# Interface mutations in a minibinder against a universal stress protein

The starting design was an 85-residue minibinder that placed a helix, two strands and neighbouring loops against a universal stress protein from Alphaproteobacteria. All structures and binding outcomes described here are computational estimates, and none was measured.

Target sequence: MDTETDRGYKMYRKIMVPVDLAHTDSLGNALQVAADLSNHYDAPIVYVGITTSLPGPVAHNPEAFTRKLNAFAEEQASRHGITGEARTYISHDPARDLDTTLMKAIKENGVDLVIMASHTPGMAEHLFASNAGYLAQHAPISVFVIRS

Starting binder sequence: PLAIKEVTINDKILFLEVYPEPSPTGERLYRLVVKDEDGEELMSFIFGEDGPIPASLDLTDRAILSPTIIAALEYIEEARKILFN

Predicted complex (target, then binder):
């Protein structure tokens, strides 16, 4: 309690990064910021992906989606020298419940910072960008929206 | 501004400026604004007594993103100690 409460602990302890696997090339600035803050605060990252149970452009099913998300998290961890993990959430209607799903992920993973991209060309990425303002105003944590 | 700090990041001089921020619910809020030498706003943060609150950031200068964010967060912590006792 005395020497473990330096300013690094008080700021951020765990970071969440929502990821659109269909458009990872548009996430570069957000991914870099997340990695740099992870290294600065010694805070692990959880990469969160949201999929339906139906075949889509990324994967045919949630198991295949999760394997791709795990591979993505491992590549980010290796590239940036950070601790990263992946968590997949299944949404029946992502256009309607994206913010609710992200709020659930925030609570379940115990994060205190969300870093997400705002401008994306894809449909799924557009849903993330259009909901980012809602999270910033309603979540009990910090939310940084990074333009690509 | 209520407070100002000059920082150098990648040989660029930036100014971290603290302003009062209007609050519709009456909380004491402030805004930290990052400006370049020409006075152009590069990003801003809203913060209160418990540190940065959920807010959307519009970052336009990609070359100095992470170090600018880190410098801003550190100055927010310093400013909070002064502004909120």
């Amino acid at each position: 309690m005395d020497t473990e409460t330096d300013r690094g602990y008080k700021m951020y302890r765990k970071i969440m990064v929502p990821v659109d696997l269909a458009h990872t090339d548009s996430l570069g600035n957000a991914l870099q910021v997340a990695a740099d803050l992870s290294n600065h605060y010694d805070a692990p990252i959880v990469y969160v992906g949201i999929t339906t149970s139906l075949p889509g452009p990324v994967a045919h099913n949630p198991e295949a989606f999760t394997r791709k998300l795990n591979a993505f998290a491992e590549e980010q961890a290796s590239r940036h020298g950070i601790t990263g993990e992946a968590r997949t959430y299944i949404s029946h209607d992502p256009a309607r419940d994206l913010d609710t799903t992200l709020m659930k992920a925030i609570k379940e993973n115990g994060v205190d910072l969300v870093i997400m991209a705002s401008h994306t060309p894809g449909m799924a990425e557009h849903l993330f960008a259009s909901n980012a303002g809602y999270l910033a105003q309603h979540a009990p944590i910090s939310v940084f929206v990074i333009r690509s | 501004p209520l407070a100002i700090k000059e920082v150098t990041i990648n040989d660029k001089i930036l100014f971290l400026e603290v302003y009062p921020e209007p609050s519709p619910t009456g909380e004491r809020l402030y805004r930290l604004v990052v400006k370049d030498e020409d006075g152009e706003e590069l990003m801003s943060f809203i913060f209160g007594e418990d540190g940065p609150i959920p807010a959307s950031l519009d970052l336009t200068d990609r070359a100095i993103l992470s170090p600018t964010i880190i410098a801003a967060l550190e100055y927010i912590e310093e400013a909070r100690k002064i502004l909120f006792n």

On the binder's helix, Leu65, Ile69 and Ile70 lay along a target helix bearing Val33, Leu37 and His40, with Ser66 and Glu74 adding hydrogen bonds. Binder Phe45, Leu57 and Leu73 gathered around Phe144 on a target strand, while loops reached target Met11, Asn29 and Arg147. Each variant was compared with the template, meaning the best design up to that point.

## The Phe144 patch, flanking loops and helix

Binder Leu57, which rested against target Phe144 from the fifth strand, was mutated to Lys. Predicted binding was greatly reduced, and the variant could not be placed reliably on the target. Burying a charged amine against an aromatic, nonpolar patch was probably too costly.

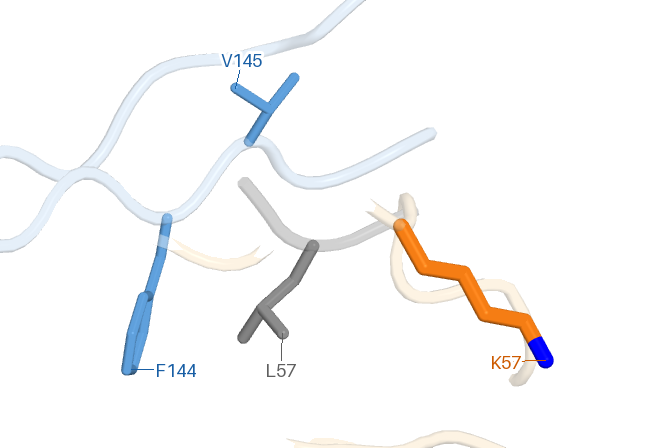
Leu57 to Lys beside target Phe144 and Val145, with the old side chain in gray, the new one in orange and target residues in blue. Each close-up shows one of several predicted models, with close polar atoms joined by dashes; the text follows the consensus of the predictions, so the two can differ.

Arg62 to His altered a binder loop residue that touched target Asn29 and hydrogen-bonded to the backbone of target Arg147. The variant ranked about the same and was not retained. In a shifted pose, His62 both touched and hydrogen-bonded to Asn29, binder Leu57 gained a backbone hydrogen bond with Arg147, and binder Leu73 left target Tyr41. These gains and losses may have balanced.

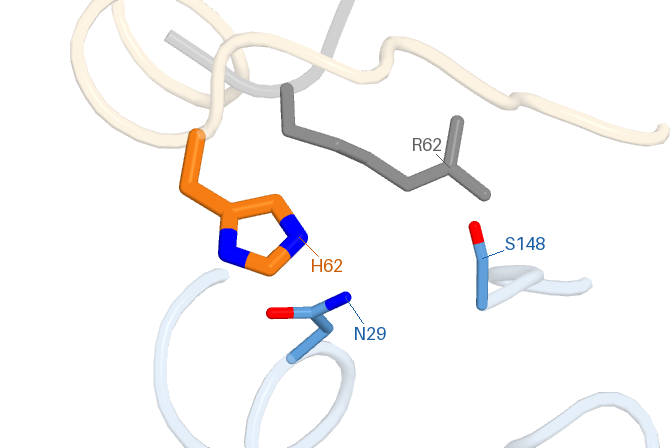
Arg62 to His near target Asn29 and Ser148, with the old binder superimposed on the new pose.

Pro52, a binder loop residue lying against target Met11, was changed to Thr. This variant was predicted to bind more weakly, so the starting design remained the template. The Thr52 backbone hydrogen-bonded to target Ser142 and binder Pro54 met target Phe144, but the binder shifted, separating its Leu57, Asp58 and Ile69 from target Phe144, Arg147 and Leu37, respectively. The rigid proline ring may have helped align the strand that follows it.

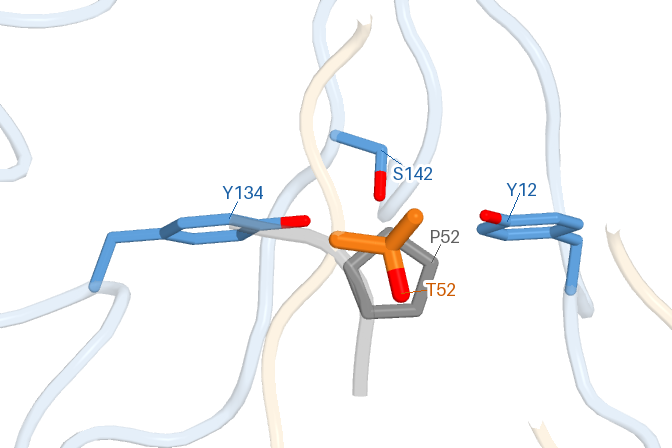
Pro52 to Thr with target Tyr12, Tyr134 and Ser142, the old binder overlaid on the new pose.

In the binder's helix, Ile70 to Trp replaced a side chain seated against target Leu37 and His40. The variant ranked far worse, and no dependable bound arrangement emerged. The indole ring was probably too large for the space between the two helices.

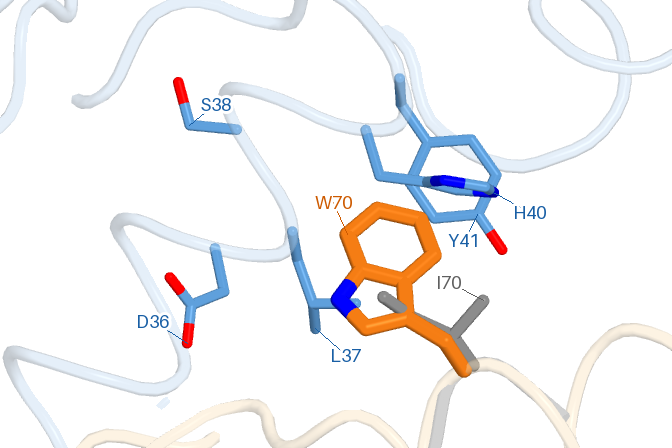
Ile70 to Trp near target Asp36, Leu37, His40 and Tyr41, with the variant laid onto the template's pose.

## Strand position 56, helix position 70 and the periphery

Binder Ser56, on the fifth strand, only grazed target Val143 and Val145, and it was mutated to Leu. Predicted binding improved, and this variant became the template. Leu56 lay against target Phe128, Val145 and Arg147, suggesting that the longer nonpolar side chain covered surface that serine could not. Binder Leu57 gained a backbone hydrogen bond with Arg147, and binder Pro54 and Glu77 reached target Val143 and Tyr9, respectively, although binder Leu73 lost target Tyr41.

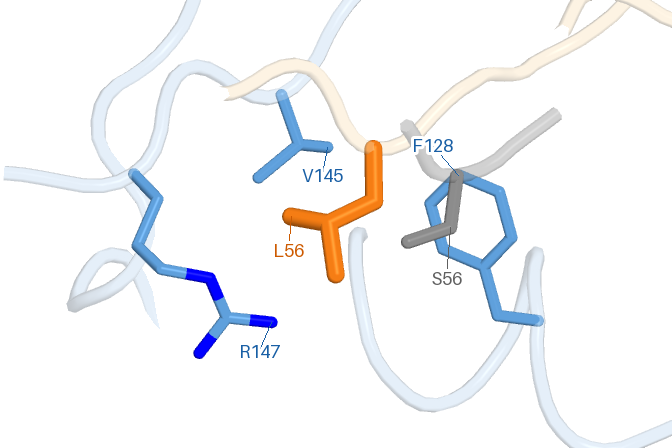
Ser56 to Leu among target Phe128, Val145 and Arg147, with the old binder superimposed on the new pose.

Ile70 to Ser put a small polar residue where the binder's helix met target Leu37 and His40. The variant was predicted to bind much more weakly. Ser70 scarcely reached Leu37, and the pose moved: binder Pro54 and Glu77 lost their new contacts, and binder Arg62 lost a hydrogen bond to the backbone of target Ser148. The isoleucine's nonpolar bulk therefore seemed to help seat the whole binder.

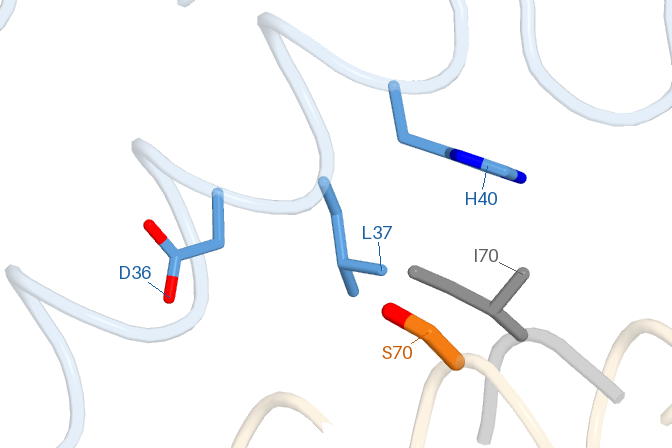
Ile70 to Ser opposite target Asp36, Leu37 and His40.

Glu27, in a binder loop with no consistent target contact, was mutated to Thr. Predicted binding was essentially unchanged, and the template was kept. Thr27 likewise stayed clear of the target, which probably explains the neutral result, although binder Leu56 no longer touched target Arg147.

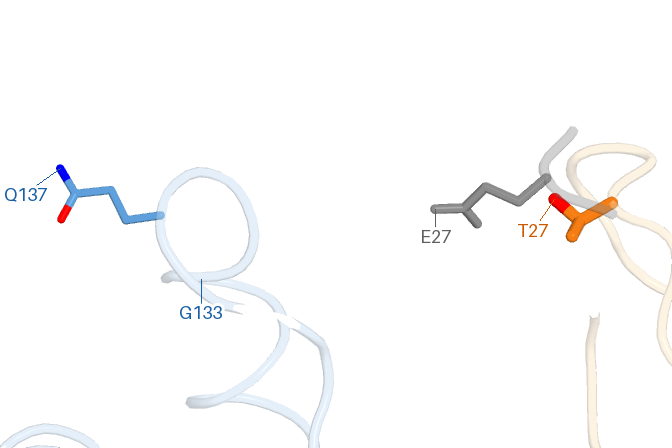
Glu27 to Thr, shown with target Gly133 and Gln137.

Ile46 to Val shortened a residue on the binder's fourth strand that did not steadily engage the target. The variant ranked level with the template and was set aside. Val46 made no lasting contact either, and the loss of packing between binder Leu56 and target Phe128 carried no evident cost.

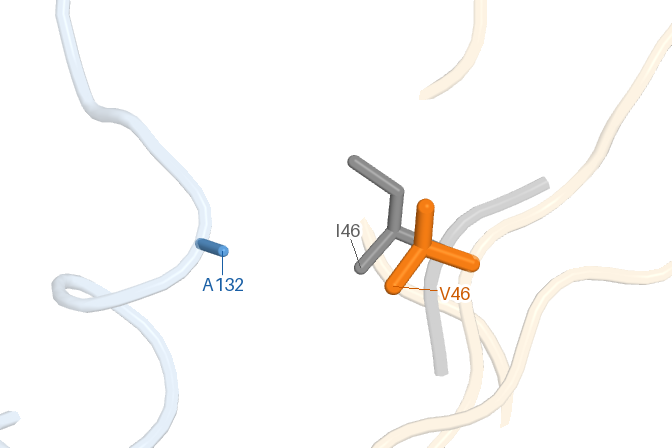
Ile46 to Val, shown with target Ala132.

Binder Ile70, still packed against target Leu37 and His40, was next changed to Asn. Predicted binding fell sharply, leaving no credible pose. Asparagine is close to isoleucine in size but polar. Taken with the Trp and Ser variants, this suggested that the site needs both moderate size and nonpolar character.

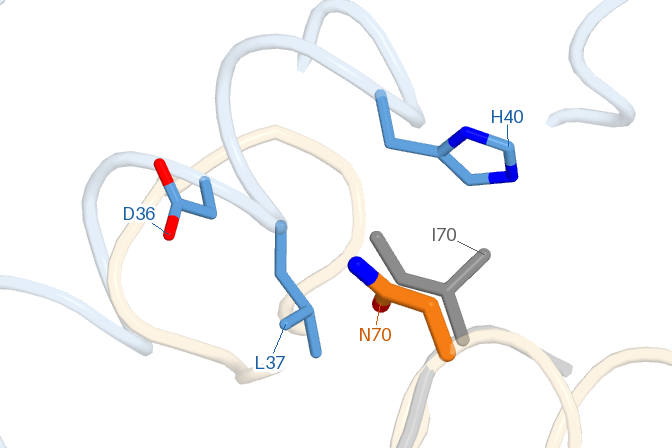
Ile70 to Asn near target Asp36, Leu37 and His40, with the variant placed in the template's pose.

Leu56 to Asp introduced a negative charge where the binder's strand touched target Phe128, Val145 and Arg147. The ranking hardly moved, and Leu56 stayed in the template. Asp56 formed a salt bridge with Arg147, while binder Arg62 lost its hydrogen bond to the backbone of target Ser148. The charge pair plausibly made up for the lost nonpolar packing, giving this position two ways to engage the target.

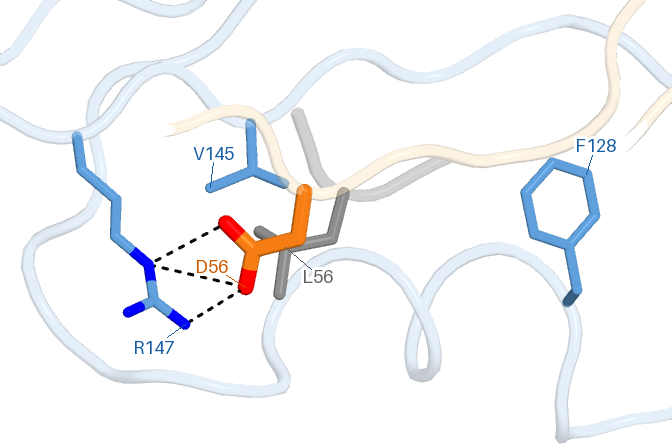
Leu56 to Asp beside target Phe128, Val145 and Arg147.

## The helix and the paired strand

Lys81, near the end of the binder's helix and without a stable target partner, was mutated to His. Predicted binding stayed about the same, and the mutation was not carried forward. His81 also found no partner, consistent with a position outside the interface. Elsewhere, binder Leu73 regained target Tyr41 and binder Leu56 lost target Arg147.

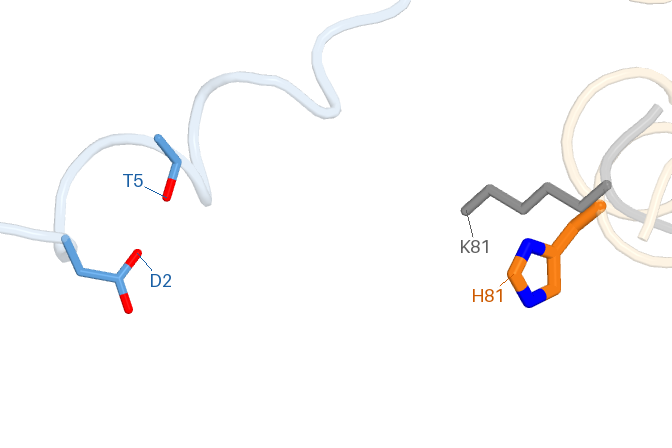
Lys81 to His, shown with target Asp2 and Thr5.

Ala55 to Phe enlarged a residue on the binder's fifth strand whose backbone paired with that of target Val143 and Val145. The variant ranked worse than the template. The backbone hydrogen bonds persisted and binder Glu77 gained contact with target Met11, so the contacts did not explain the decline. The ring found no packing of its own and may have been awkward to accommodate beside the paired strands.

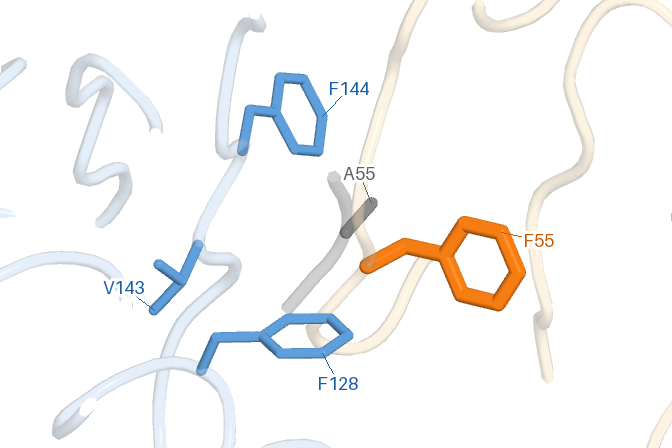
Ala55 to Phe near target Phe128, Val143 and Phe144.

On the binder's helix, Ser66 touched and hydrogen-bonded to target Asp36, and it was replaced with His. The variant was predicted to bind far more weakly and had no well-defined position on the target. A small hydroxyl can bond to a carboxylate where helices approach closely, whereas an imidazole ring probably crowded this spot.

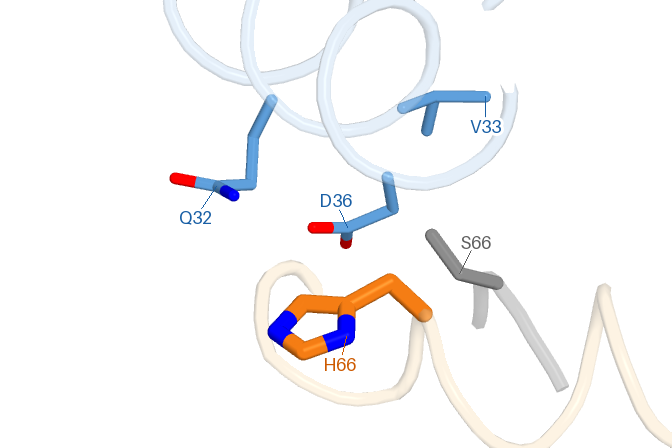
Ser66 to His opposite target Gln32, Val33 and Asp36.

Further along that helix, Glu74 to Trp exchanged a residue that hydrogen-bonded to target His40. Predicted binding was strongly reduced, and no trustworthy complex was obtained. The bulky ring, the loss of the polar contact or both could have been responsible, and this variant could not separate them.

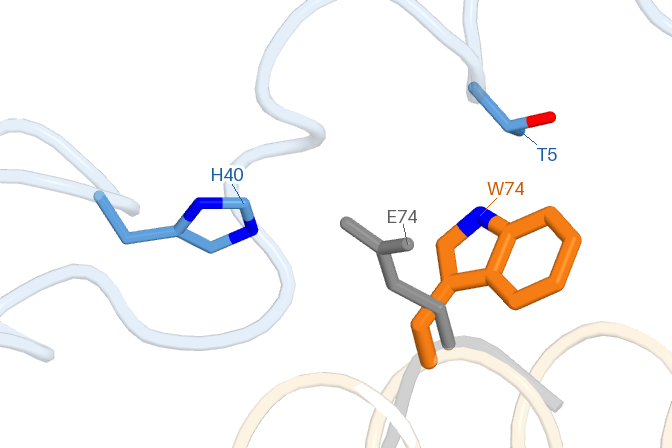
Glu74 to Trp with target Thr5 and His40, the variant overlaid on the template's pose.

## The fifth strand and the binder's loops

Binder Leu29, a loop residue that made no regular contact with the target, was changed to Thr. The variant ranked better and became the template, now carrying Thr29 and Leu56. Thr29 did not engage the target either, but contacts changed elsewhere. Binder Pro52 moved from target Met11 to Ile141, a backbone hydrogen bond to target Ser142 passed from binder Pro52 to Ile53, and binder Ala55 replaced Phe45 against target Phe144. An indirect effect on how the strand settled is possible, though the contacts gave no direct explanation.

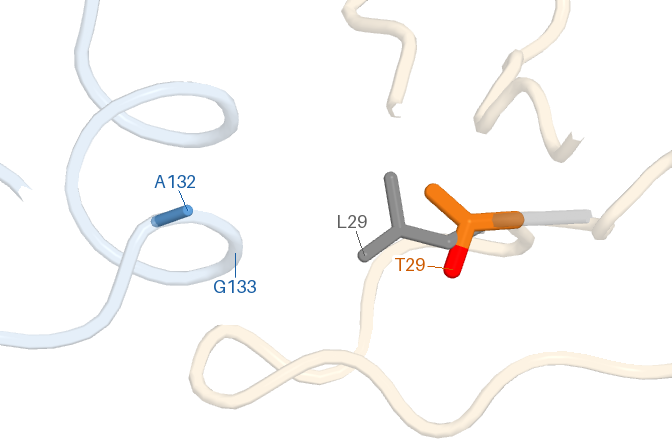
Leu29 to Thr, shown with target Ala132 and Gly133.

Leu57 to Ile altered a binder strand residue that by then touched target Ile146 and paired with the backbone of target Val145 and Arg147. This variant was predicted to bind more tightly and was adopted as the template. Ile57 kept those interactions and also reached target Phe144, while binder Arg62 gained target Gly28 and binder Asp58 drew away from Arg147. Isoleucine's beta-branched shape suits strands and probably fitted this nonpolar patch better, in keeping with the poor result for lysine here.

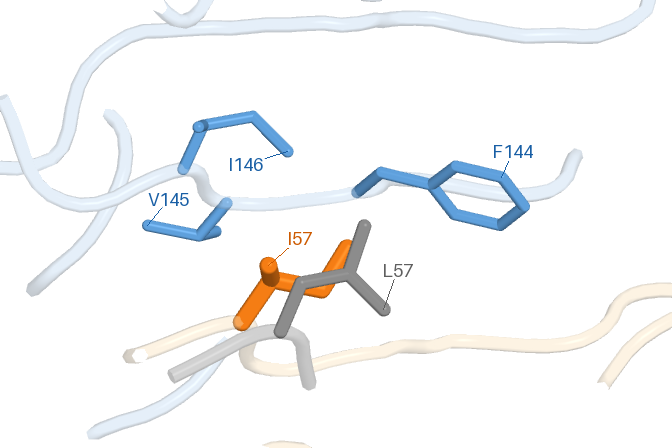
Leu57 to Ile against target Phe144, Val145 and Ile146.

Asp58, in the adjoining binder loop, now only brushed target Arg147 and was mutated to Lys. Predicted binding was effectively unchanged, so Asp58 remained. Lys58 lay against Arg147 despite their like charges. The salt bridge that Asp58 had made with Arg147 in the starting design was already absent, which may be why reversing the charge mattered so little.

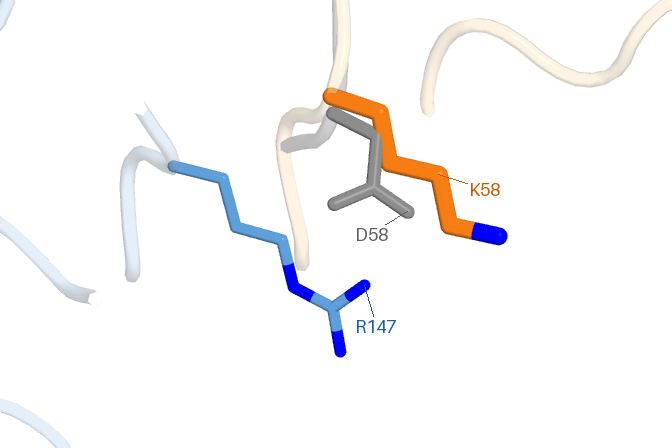
Asp58 to Lys beside target Arg147.

Thr25 to Ala trimmed a binder loop residue with no persistent target contact. The variant ranked alongside the template and was not kept. Ala25 also stayed off the target, so this side chain probably contributed little to the interface.

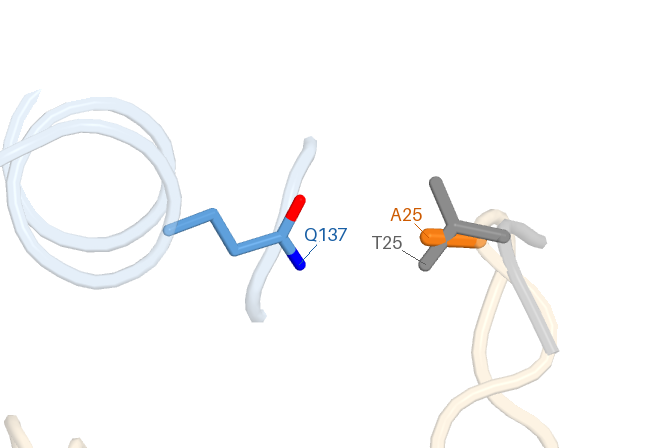
Thr25 to Ala, shown with target Gln137.

## The interface as a whole

The best design combined Ser56 to Leu, Leu29 to Thr and Leu57 to Ile. It ranked far better than the starting design, and its interface was predicted with confidence.

Final binder sequence: PLAIKEVTINDKILFLEVYPEPSPTGERTYRLVVKDEDGEELMSFIFGEDGPIPALIDLTDRAILSPTIIAALEYIEEARKILFN

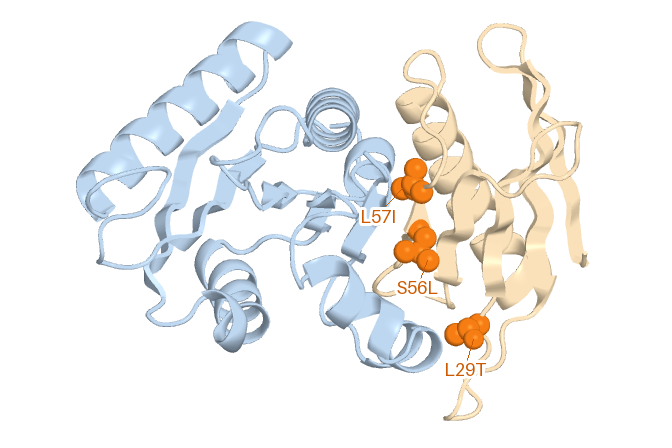
The whole final complex, with the target in pale blue, the binder in pale orange and the side chains that differ from the start as orange spheres.

The predictions favored a binder that pairs a strand with the target backbone from Val143 to Arg147, through binder positions 55 and 57. Small Ala was preferred to Phe at 55. Position 57 called for a nonpolar side chain against target Phe144 and Ile146, with Ile ahead of Leu and Lys far behind. At binder position 56, Leu covering target Phe128 and Val145 outranked Ser, and Asp paired with target Arg147 served about as well as Leu. In the binder's loops, Pro was favored over Thr at 52, and Thr over Leu at 29 despite lying off the interface. The substitutions tried at binder positions 25, 27, 46, 58, 62 and 81 made little difference.

The predictions also favored a closely fitted helix, with binder Leu65, Ile69, Ile70 and Leu73 forming a nonpolar face across target Val33, Leu37, His40, Tyr41 and Phe144. Of these binder residues only Ile70 was varied, and it appeared to need a medium-sized nonpolar side chain. Beside that face, the favored choices were a small hydrogen-bonding Ser at 66, facing target Asp36, and Glu rather than Trp at 74. The changes to avoid, as modelled, were bulky rings at binder positions 55, 66, 70 and 74, polar side chains at 70, and a charged lysine at 57.